# Reshaping a nanobody against an IS200-like transposase domain

A glutamate stood out on the helical surface of the target, a transposase IS200-like domain-containing protein. In the starting model, arginines from separate loops of the binder, a 117-residue nanobody, converged on its negative charge. Nothing here was measured: every structure and every effect on binding was computed.

Target sequence: MTQARSTQISLQDTAYYHCISRCVRRAFLCGEDAYSGKSFEHRRLWLVERMRLLSQVFAIDVCAYAIMSNHYHLVLHVDTATANSWSDEEVAQRWTTLYKAPLLVTRWLNGELKSKAETRKTLELIDDWRERLTGISWFMRNINEYVAREKIISDTHRFDALAISN

Starting nanobody: QVQLQESGGGLVQPGGSLRLSCAASGFTLSNYFMRWYRQAPGEEREFVAFIFIITGSANYADSVKGRFTISRDNGKNTLYLQMNSLKPEDTAVYFCVARDRRNEDSWGQGTQVTVSS

The two are predicted to dock like this:
């Protein structure tokens, strides 16, 4: 788990936040490991590409970033008004761009639900996701989990490691 | 006015291919939630495929996965359905559907696809 060790609070009154996330011990975001001589500069690109995707999906803009060897800084702008303007289908499509859709939501997106109870449950999930798409913690969690997963995939090419479950 | 015109249907032998087109007018296709449905005689409308608004990736009904491909051409404002390895059970009227951000659907008139046994 690549949990951020600290997250800094807003730089101004409300919608702007300076966020910091640190790598797990002995992990590198970029640069070169002096002990092994191994370069991790390609990981900078992972972070940038993921930030771009997340900015397209979330109601959060990345205003500035700085990527260091063992941590990164973001200045984020949260736009709750935009998230509140999205239809239920737009929220569901945005969320399931990043996370596997529950079967119930897949059937709802396909127009296949017939039960009022199933529809109500689906809309409750979507309401939760609408809130999460304005959440800095969910934004940062996605980046950190993505980088951790990419490191595992890169290392796995050499050792054929088993990932039997999700 | 949101208008959808399907074309490309016809009669084809099993194992054959067709490409359906849905020309959109009165709106910008990439701003709408686009999908294909089909309806065989005496049956309810069945989901076939949709395209994700942000990534342009696709979702398919299990019955057509690996055989059908949904795509769009934003320059021509047109949605496509490439249908390969067609089977008699694919015989239906195929509908293009546009859902706006107010969750209101606009349906095309449909194009008939017949796969002879």
């Amino acid at each position: 788990m690549t949990q951020a060790r600290s997250t800094q609070i807003s730089l101004q009154d409300t919608a702007y936040y300076h966020c910091i996330s640190r790598c797990v011990r002995r992990a590198f975001l970029c640069g070169e490991d002096a002990y092994s001589g191994k370069s991790f500069e390609h990981r900078r690109l992972w972070l940038v590409e993921r930030m771009r995707l997340l900015s397209q999906v979330f109601a959060i803009d990345v205003c500035a970033y700085a990527i260091m060897s063992n941590h990164y800084h973001l200045v984020l702008h949260v736009d709750t008004a935009t998230a509140n303007s999205w239809s239920d289908e737009e929220v569901a499509q945005r969320w399931t761009t990043l996370y596997k859709a529950p079967l119930l939501v897949t059937r709802w997106l396909n127009g296949e639900l017939k039960s009022k109870a199933e529809t109500r449950k689906t809309l409750e999930l979507i309401d939760d996701w609408r809130e999460r798409l304005t959440g800095i913690s969910w934004f940062m969690r996605n980046i950190n989990e993505y980088v951790a997963r990419e490191k595992i995939i890169s290392d796995t090419h050499r050792f054929d490691a088993l990932a039997i479950s999700n | 006015q949101v208008q959808l015109q399907e074309s490309g249907g016809g009669l084809v032998q099993p194992g054959g291919s067709l490409r359906l087109s849905c020309a959109a007018s009165g709106f910008t296709l990439s701003n709408y939630f686009m999908r294909w449905y089909r309806q065989a005689p005496g049956e309810e409308r069945e989901f076939v495929a949709f395209i994700f608004i942000i990534t342009g990736s696709a979702n398919y009904a299990d019955s057509v996965k690996g055989r059908f491909t949904i795509s769009r051409d934003n320059g021509k404002n047109t949605l496509y359905l490439q249908m390969n390895s067609l089977k008699p059970e694919d015989t239906a009227v195929y509908f293009c559907v546009a859902r706006d951000r107010r969750n209101e659907d606009s349906w095309g008139q449909g194009t008939q696809v017949t796969v002879s046994s």

Residues are numbered sequentially along each chain, without an antibody numbering scheme. That glutamate, target E89, formed salt bridges with binder R35 in CDR1 and R99 in CDR3, while target E90 paired with binder R101. Binder F33 lay against both glutamates and target Q93. CDR2 spread across target Q56, V57, Q93, L109 and N110, and the framework reached target N110 and K114. Each round was compared with the running best, initially this starting design.

## CDR1 and the acidic helix

In round 1, when the binder was edited by F33→I, it was predicted to bind far less strongly. The phenyl ring had rested against target E89, E90 and Q93, whereas the isoleucine variant could not be placed on the target with confidence. A flat ring can cover the methylene groups of such polar side chains, and a shorter, branched residue may have covered them poorly.

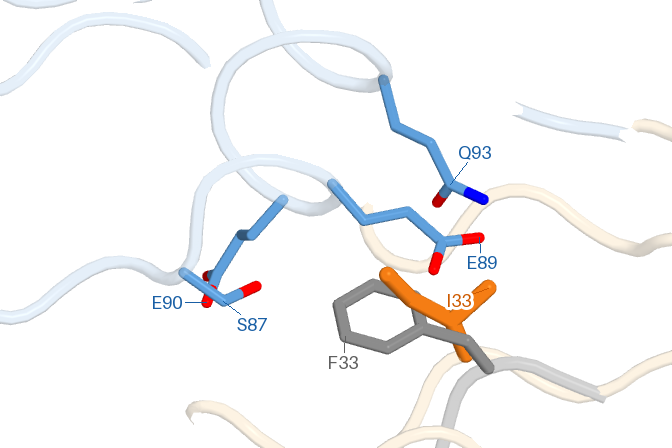
F33→I beside target E89, E90 and Q93, with the old side chain in gray, the new one in orange and target residues in blue. In every panel, a dashed line is a polar contact in that particular model; a bond that most other predictions lack is treated as absent in the text.

In round 2 the binder took on F33→Y, and the result was a large loss of predicted binding. Tyrosine preserved the ring that had met target E89, E90 and Q93, yet no reliable pose emerged. Its hydroxyl may have lacked room, or been costly to bury without a well-placed partner.

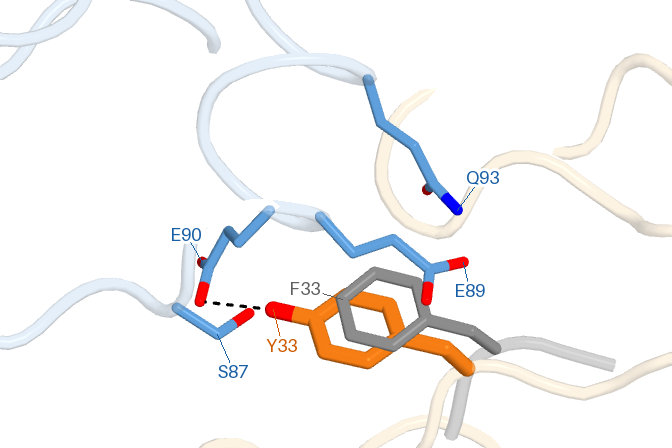
F33→Y with target S87, E89, E90 and Q93.

Round 3 gave mutant F33→I/R35→F/I54→V, with predicted binding greatly diminished. Besides losing the ring at position 33, the binder gave up R35, which had paired with target E89 and hydrogen-bonded to the backbone of target L109. In CDR2, valine shortened a side chain that had leaned on target Q56 and V57. The complex was too uncertain to interpret, and since F33→I had been so damaging alone, the round said little about the other changes. The starting design remained the running best.

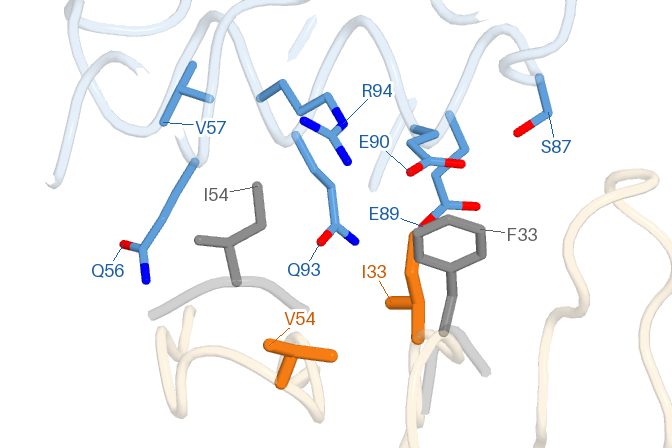
F33→I and I54→V laid onto the earlier design's pose, near target Q56, V57, E89, E90 and Q93.

## CDR2 and the arginines along the helix

Edited by F52→Y in round 4, the binder was predicted to bind more strongly. This CDR2 ring stayed against target Q93, and the added hydroxyl formed a hydrogen bond with target T96. The gain probably came from adding a polar contact while keeping the packing. The same substitution had fared badly at binder position 33, a reminder that the value of a hydroxyl depends on its surroundings. Y52 was carried forward.

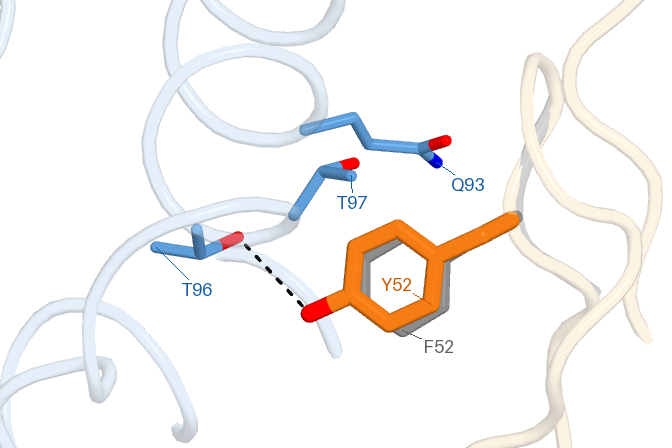
F52→Y with target Q93, T96 and T97.

Round 5 introduced R101→W, and the result was a loss of predicted binding. The CDR3 arginine had formed a salt bridge with target E90, although it also sat near the positive charge of target R94. Tryptophan only grazed target S87. Any relief from repulsion apparently failed to repay the lost salt bridge, and R101 stayed.

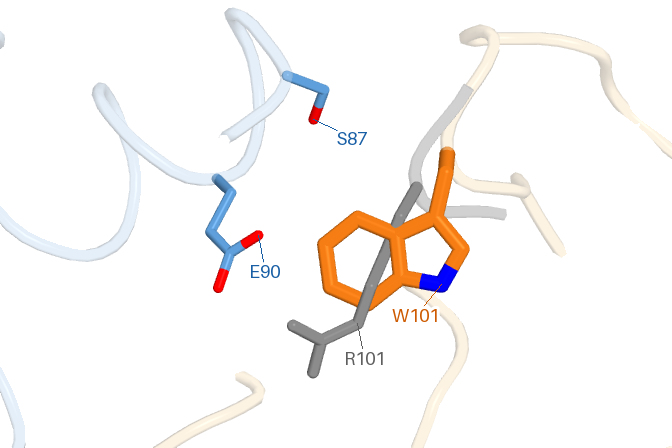
R101→W with target S87 and E90.

In the round 6 mutant, R35→N, modelled binding was sharply diminished. The CDR1 arginine had paired with target E89, and without it no dependable arrangement of the complex was found. Asparagine is polar but short and neutral, which suggested that this position needed reach, positive charge or both. The change was dropped.

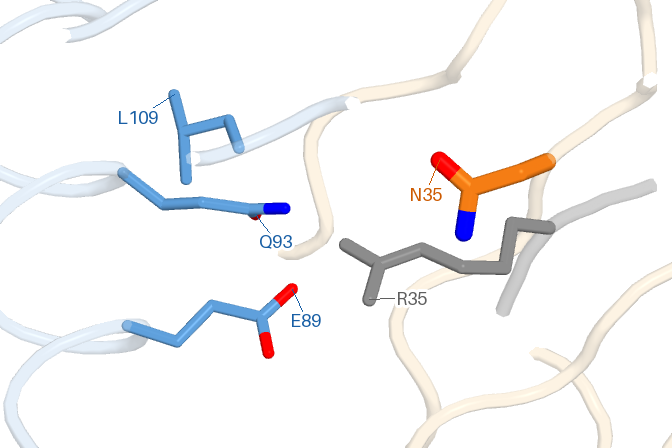
R35→N with target E89, Q93 and L109.

## The aromatic residues of CDR1 and CDR2

When round 7 edited the binder by Y52→N, it was expected to bind less strongly. Asparagine hydrogen-bonded to the backbone of target Q93, but gave up the ring's packing on that residue and the bond to target T96. Elsewhere, binder T55 settled against target T97, while binder I54 left target Q56 and V57 and binder N59 lost its hydrogen bond to target N110. The effects thus seemed to spread along CDR2, costing more than they returned. The running best kept Y52.

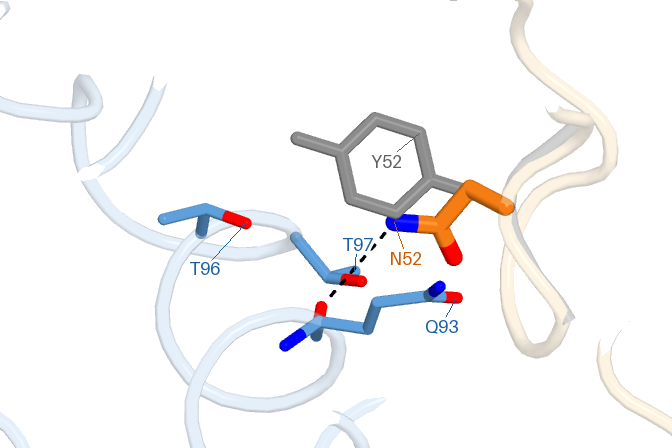
Y52→N with target Q93, T96 and T97.

In round 8 the binder took on F50→W/Y52→A/R99→E, bringing a large loss of computed binding. The changes enlarged the ring that had touched target L109, removed the one beside target Q93 and T96, and reversed the charge facing target E89. No trustworthy pose resulted. Repulsion between glutamates was a plausible cause, but crowding or lost packing could also have contributed, and none of the changes was kept.

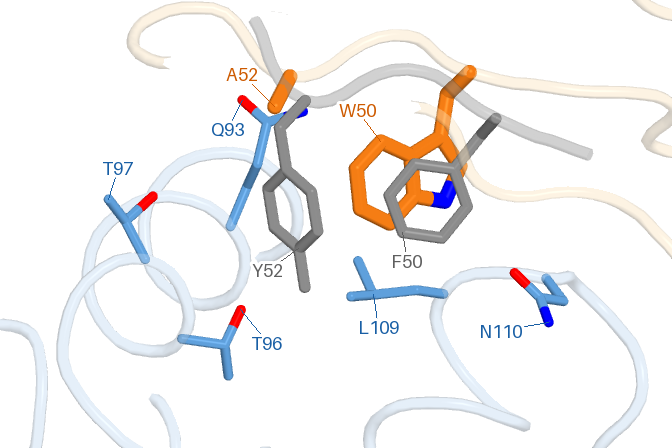
F50→W and Y52→A with target Q93, T96, L109 and N110.

Round 9 produced mutant F33→A, whose predicted binding was greatly diminished. Alanine removed the ring that had covered target E89, E90 and Q93, leaving the binder's placement uncertain. With small, branched and hydroxyl-bearing replacements all faring badly, the site appeared to fit phenylalanine closely, and F33 stayed.

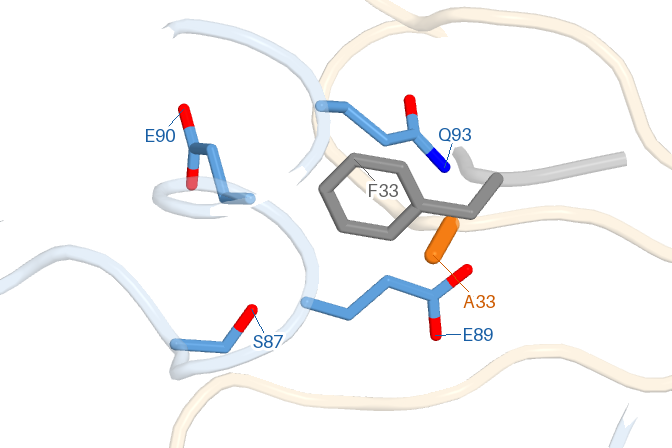
F33→A with target S87, E89, E90 and Q93.

Edited by F33→Y/R35→D/R99→Y in round 10, the binder was predicted to bind far less strongly. All the original residues had contacted target E89. The variant stripped that glutamate of its arginine partners, put an acid in place of one, and repeated a change already unfavorable alone. It yielded no convincing complex, so the damage could not be apportioned, and the running best stood.

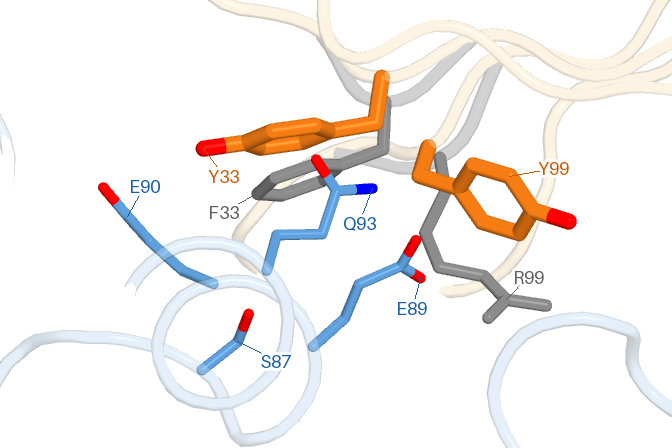
F33→Y and R99→Y laid onto the earlier design's pose, near target E89, E90 and Q93.

## CDR2 between target L109 and T97

In round 11 the binder took on F50→L, and the result was an improvement in predicted binding. Leucine lay against target L109, as phenylalanine had, while binder Y37 in the framework lost its hydrogen bond to the backbone of target N110. Leucine is a natural partner for another nonpolar side chain, but these contacts did not explain the gain. L50 joined Y52 in the running best.

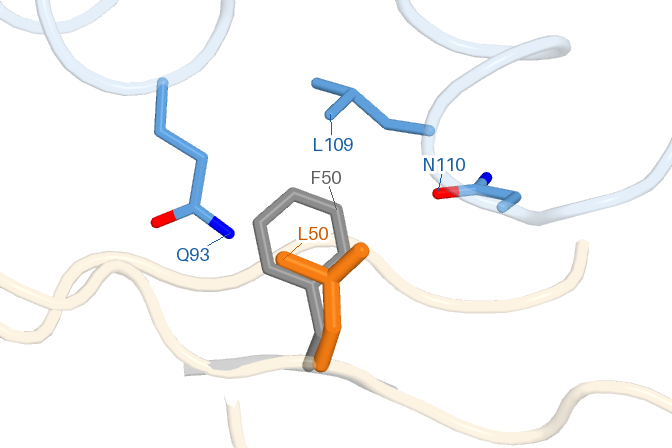
F50→L with target Q93, L109 and N110.

Round 12 gave mutant Y52→N/I53→F/T55→N, with modelled binding enhanced. Binder N52 traded the tyrosine's contacts with target Q93 and T96 for hydrogen bonds to the Q93 backbone and to target T97. Binder F53 kept the bond from its own backbone to target Q93 and added packing against Q93 and R94, whose long side chains offer a ring a useful surface. Binder T55 had only brushed target L53 and T97, whereas N55 rested on T97 and hydrogen-bonded to its backbone. Binder I54 also gained contact with T97.

All three changes were carried forward, and this round could credit none individually. Y52→N had been unfavorable by itself in an earlier background, so its new neighbors may have either suited it better or outweighed its cost.

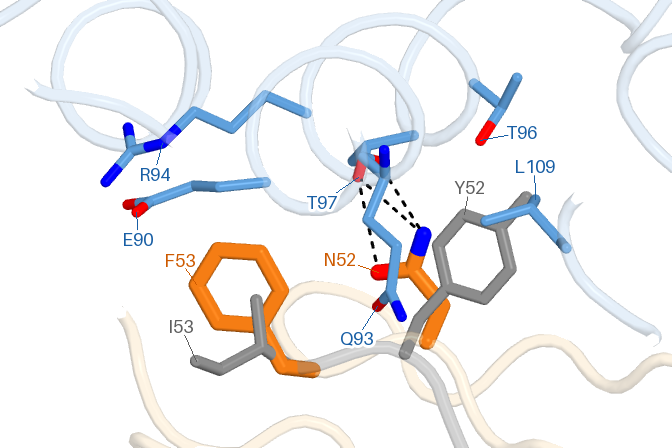
Y52→N and I53→F with target Q93, R94, T96 and T97.

## CDR3 and the target's glutamates

When round 13 edited the binder by F53→K/R99→K/R101→H, it was predicted to bind far less strongly. Binder K53 exchanged its predecessor's contacts with target Q93 and R94 for a salt bridge to target E90, bringing a positive charge close to R94. Binder K99 still paired with target E89 and lay against it. Binder H101 lost the salt bridge to E90 and instead made a backbone-to-backbone hydrogen bond with target S87. Both glutamates still had charged partners, so charge pairing alone was apparently insufficient. The variant was discarded.

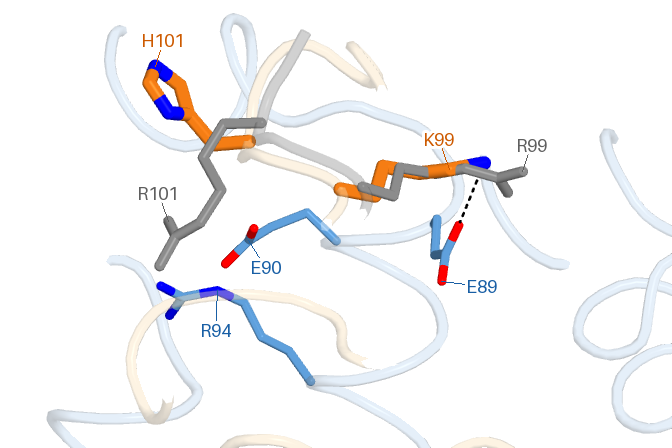
R101→H and R99→K with target E89, E90 and R94.

Round 14 introduced R35→A/I54→L/R99→Y, resulting in a large loss of predicted binding. The arginines that had paired with target E89 were gone, including the one bonded to the backbone of target L109. Leucine also reshaped a CDR2 side chain that had nestled against target V57, R94 and T97. The lost charges were a likely cause, but without a reliable pose the role of I54→L stayed unknown. The running best was unchanged.

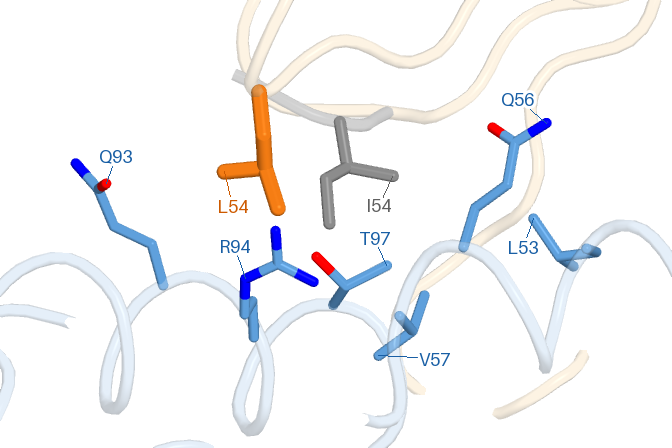
I54→L with target V57, Q93, R94 and T97.

In the round 15 mutant, R99→Y, computed binding was greatly diminished. The salt bridge to target E89 disappeared, and tyrosine made only glancing contact with target W86 and R94. The binder shifted on the target, and its L50 lost touch with target L109. Made alone, this change suggested that R99 helped hold the whole interface in position, and the arginine was retained.

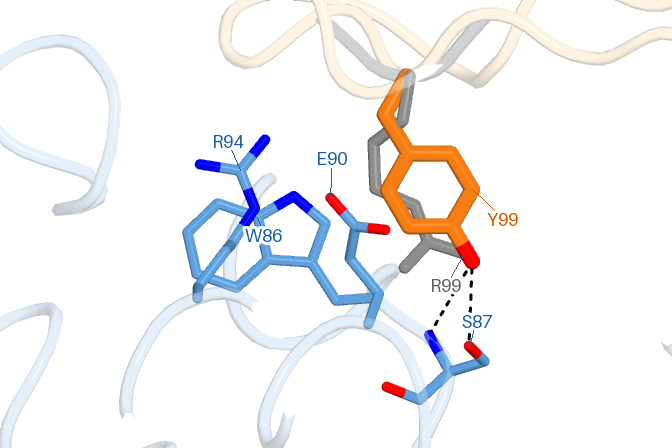
R99→Y with the old binder laid onto the new pose, near target W86, S87, E90 and R94.

## The tip of CDR2

Edited by N55→T in round 16, the binder was expected to bind less strongly. Threonine still lay against target T97 but lacked the hydrogen bond to its backbone, which the longer reach of asparagine had probably allowed. This reversal isolated one change from round 12 and supported a contribution from N55, which stayed.

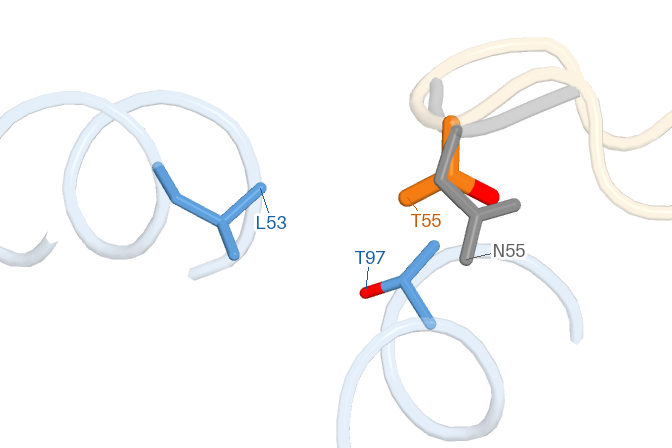
N55→T with target L53 and T97.

## The whole interface

The best design overall came from round 12 and differed from the start by F50→L/F52→N/I53→F/T55→N, all in CDR2. It was predicted to bind far better than the starting nanobody, and its interface was modelled with confidence.

Final nanobody: QVQLQESGGGLVQPGGSLRLSCAASGFTLSNYFMRWYRQAPGEEREFVALINFINGSANYADSVKGRFTISRDNGKNTLYLQMNSLKPEDTAVYFCVARDRRNEDSWGQGTQVTVSS

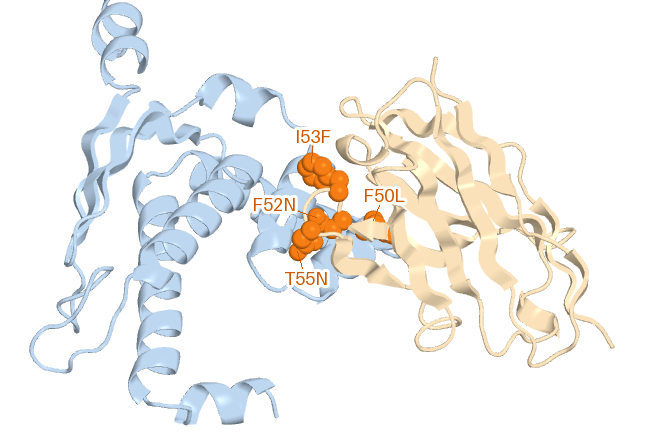
The whole final complex, with the target in pale blue, the binder in pale orange and the side chains that differ from the start as orange spheres.

At the target's acidic patch, the predictions favored arginines at binder positions 35 and 99 for target E89, another at 101 for target E90, and phenylalanine at 33 lying across both glutamates and Q93. In CDR2 they favored leucine at 50 against target L109 and asparagine at 55 bonded to the backbone of target T97. Binder position 52 did best with a hydrogen-bonding side chain: tyrosine in the original loop, or asparagine together with F53 and N55. In that combination, binder F53 and I54 supplied nonpolar cover for target Q93, R94, V57 and T97.

The predictions argued against shrinking binder F33 or adding a hydroxyl to it, against replacing Y52 with asparagine on its own, and against putting neutral or acidic residues in place of the arginines that faced the target's glutamates.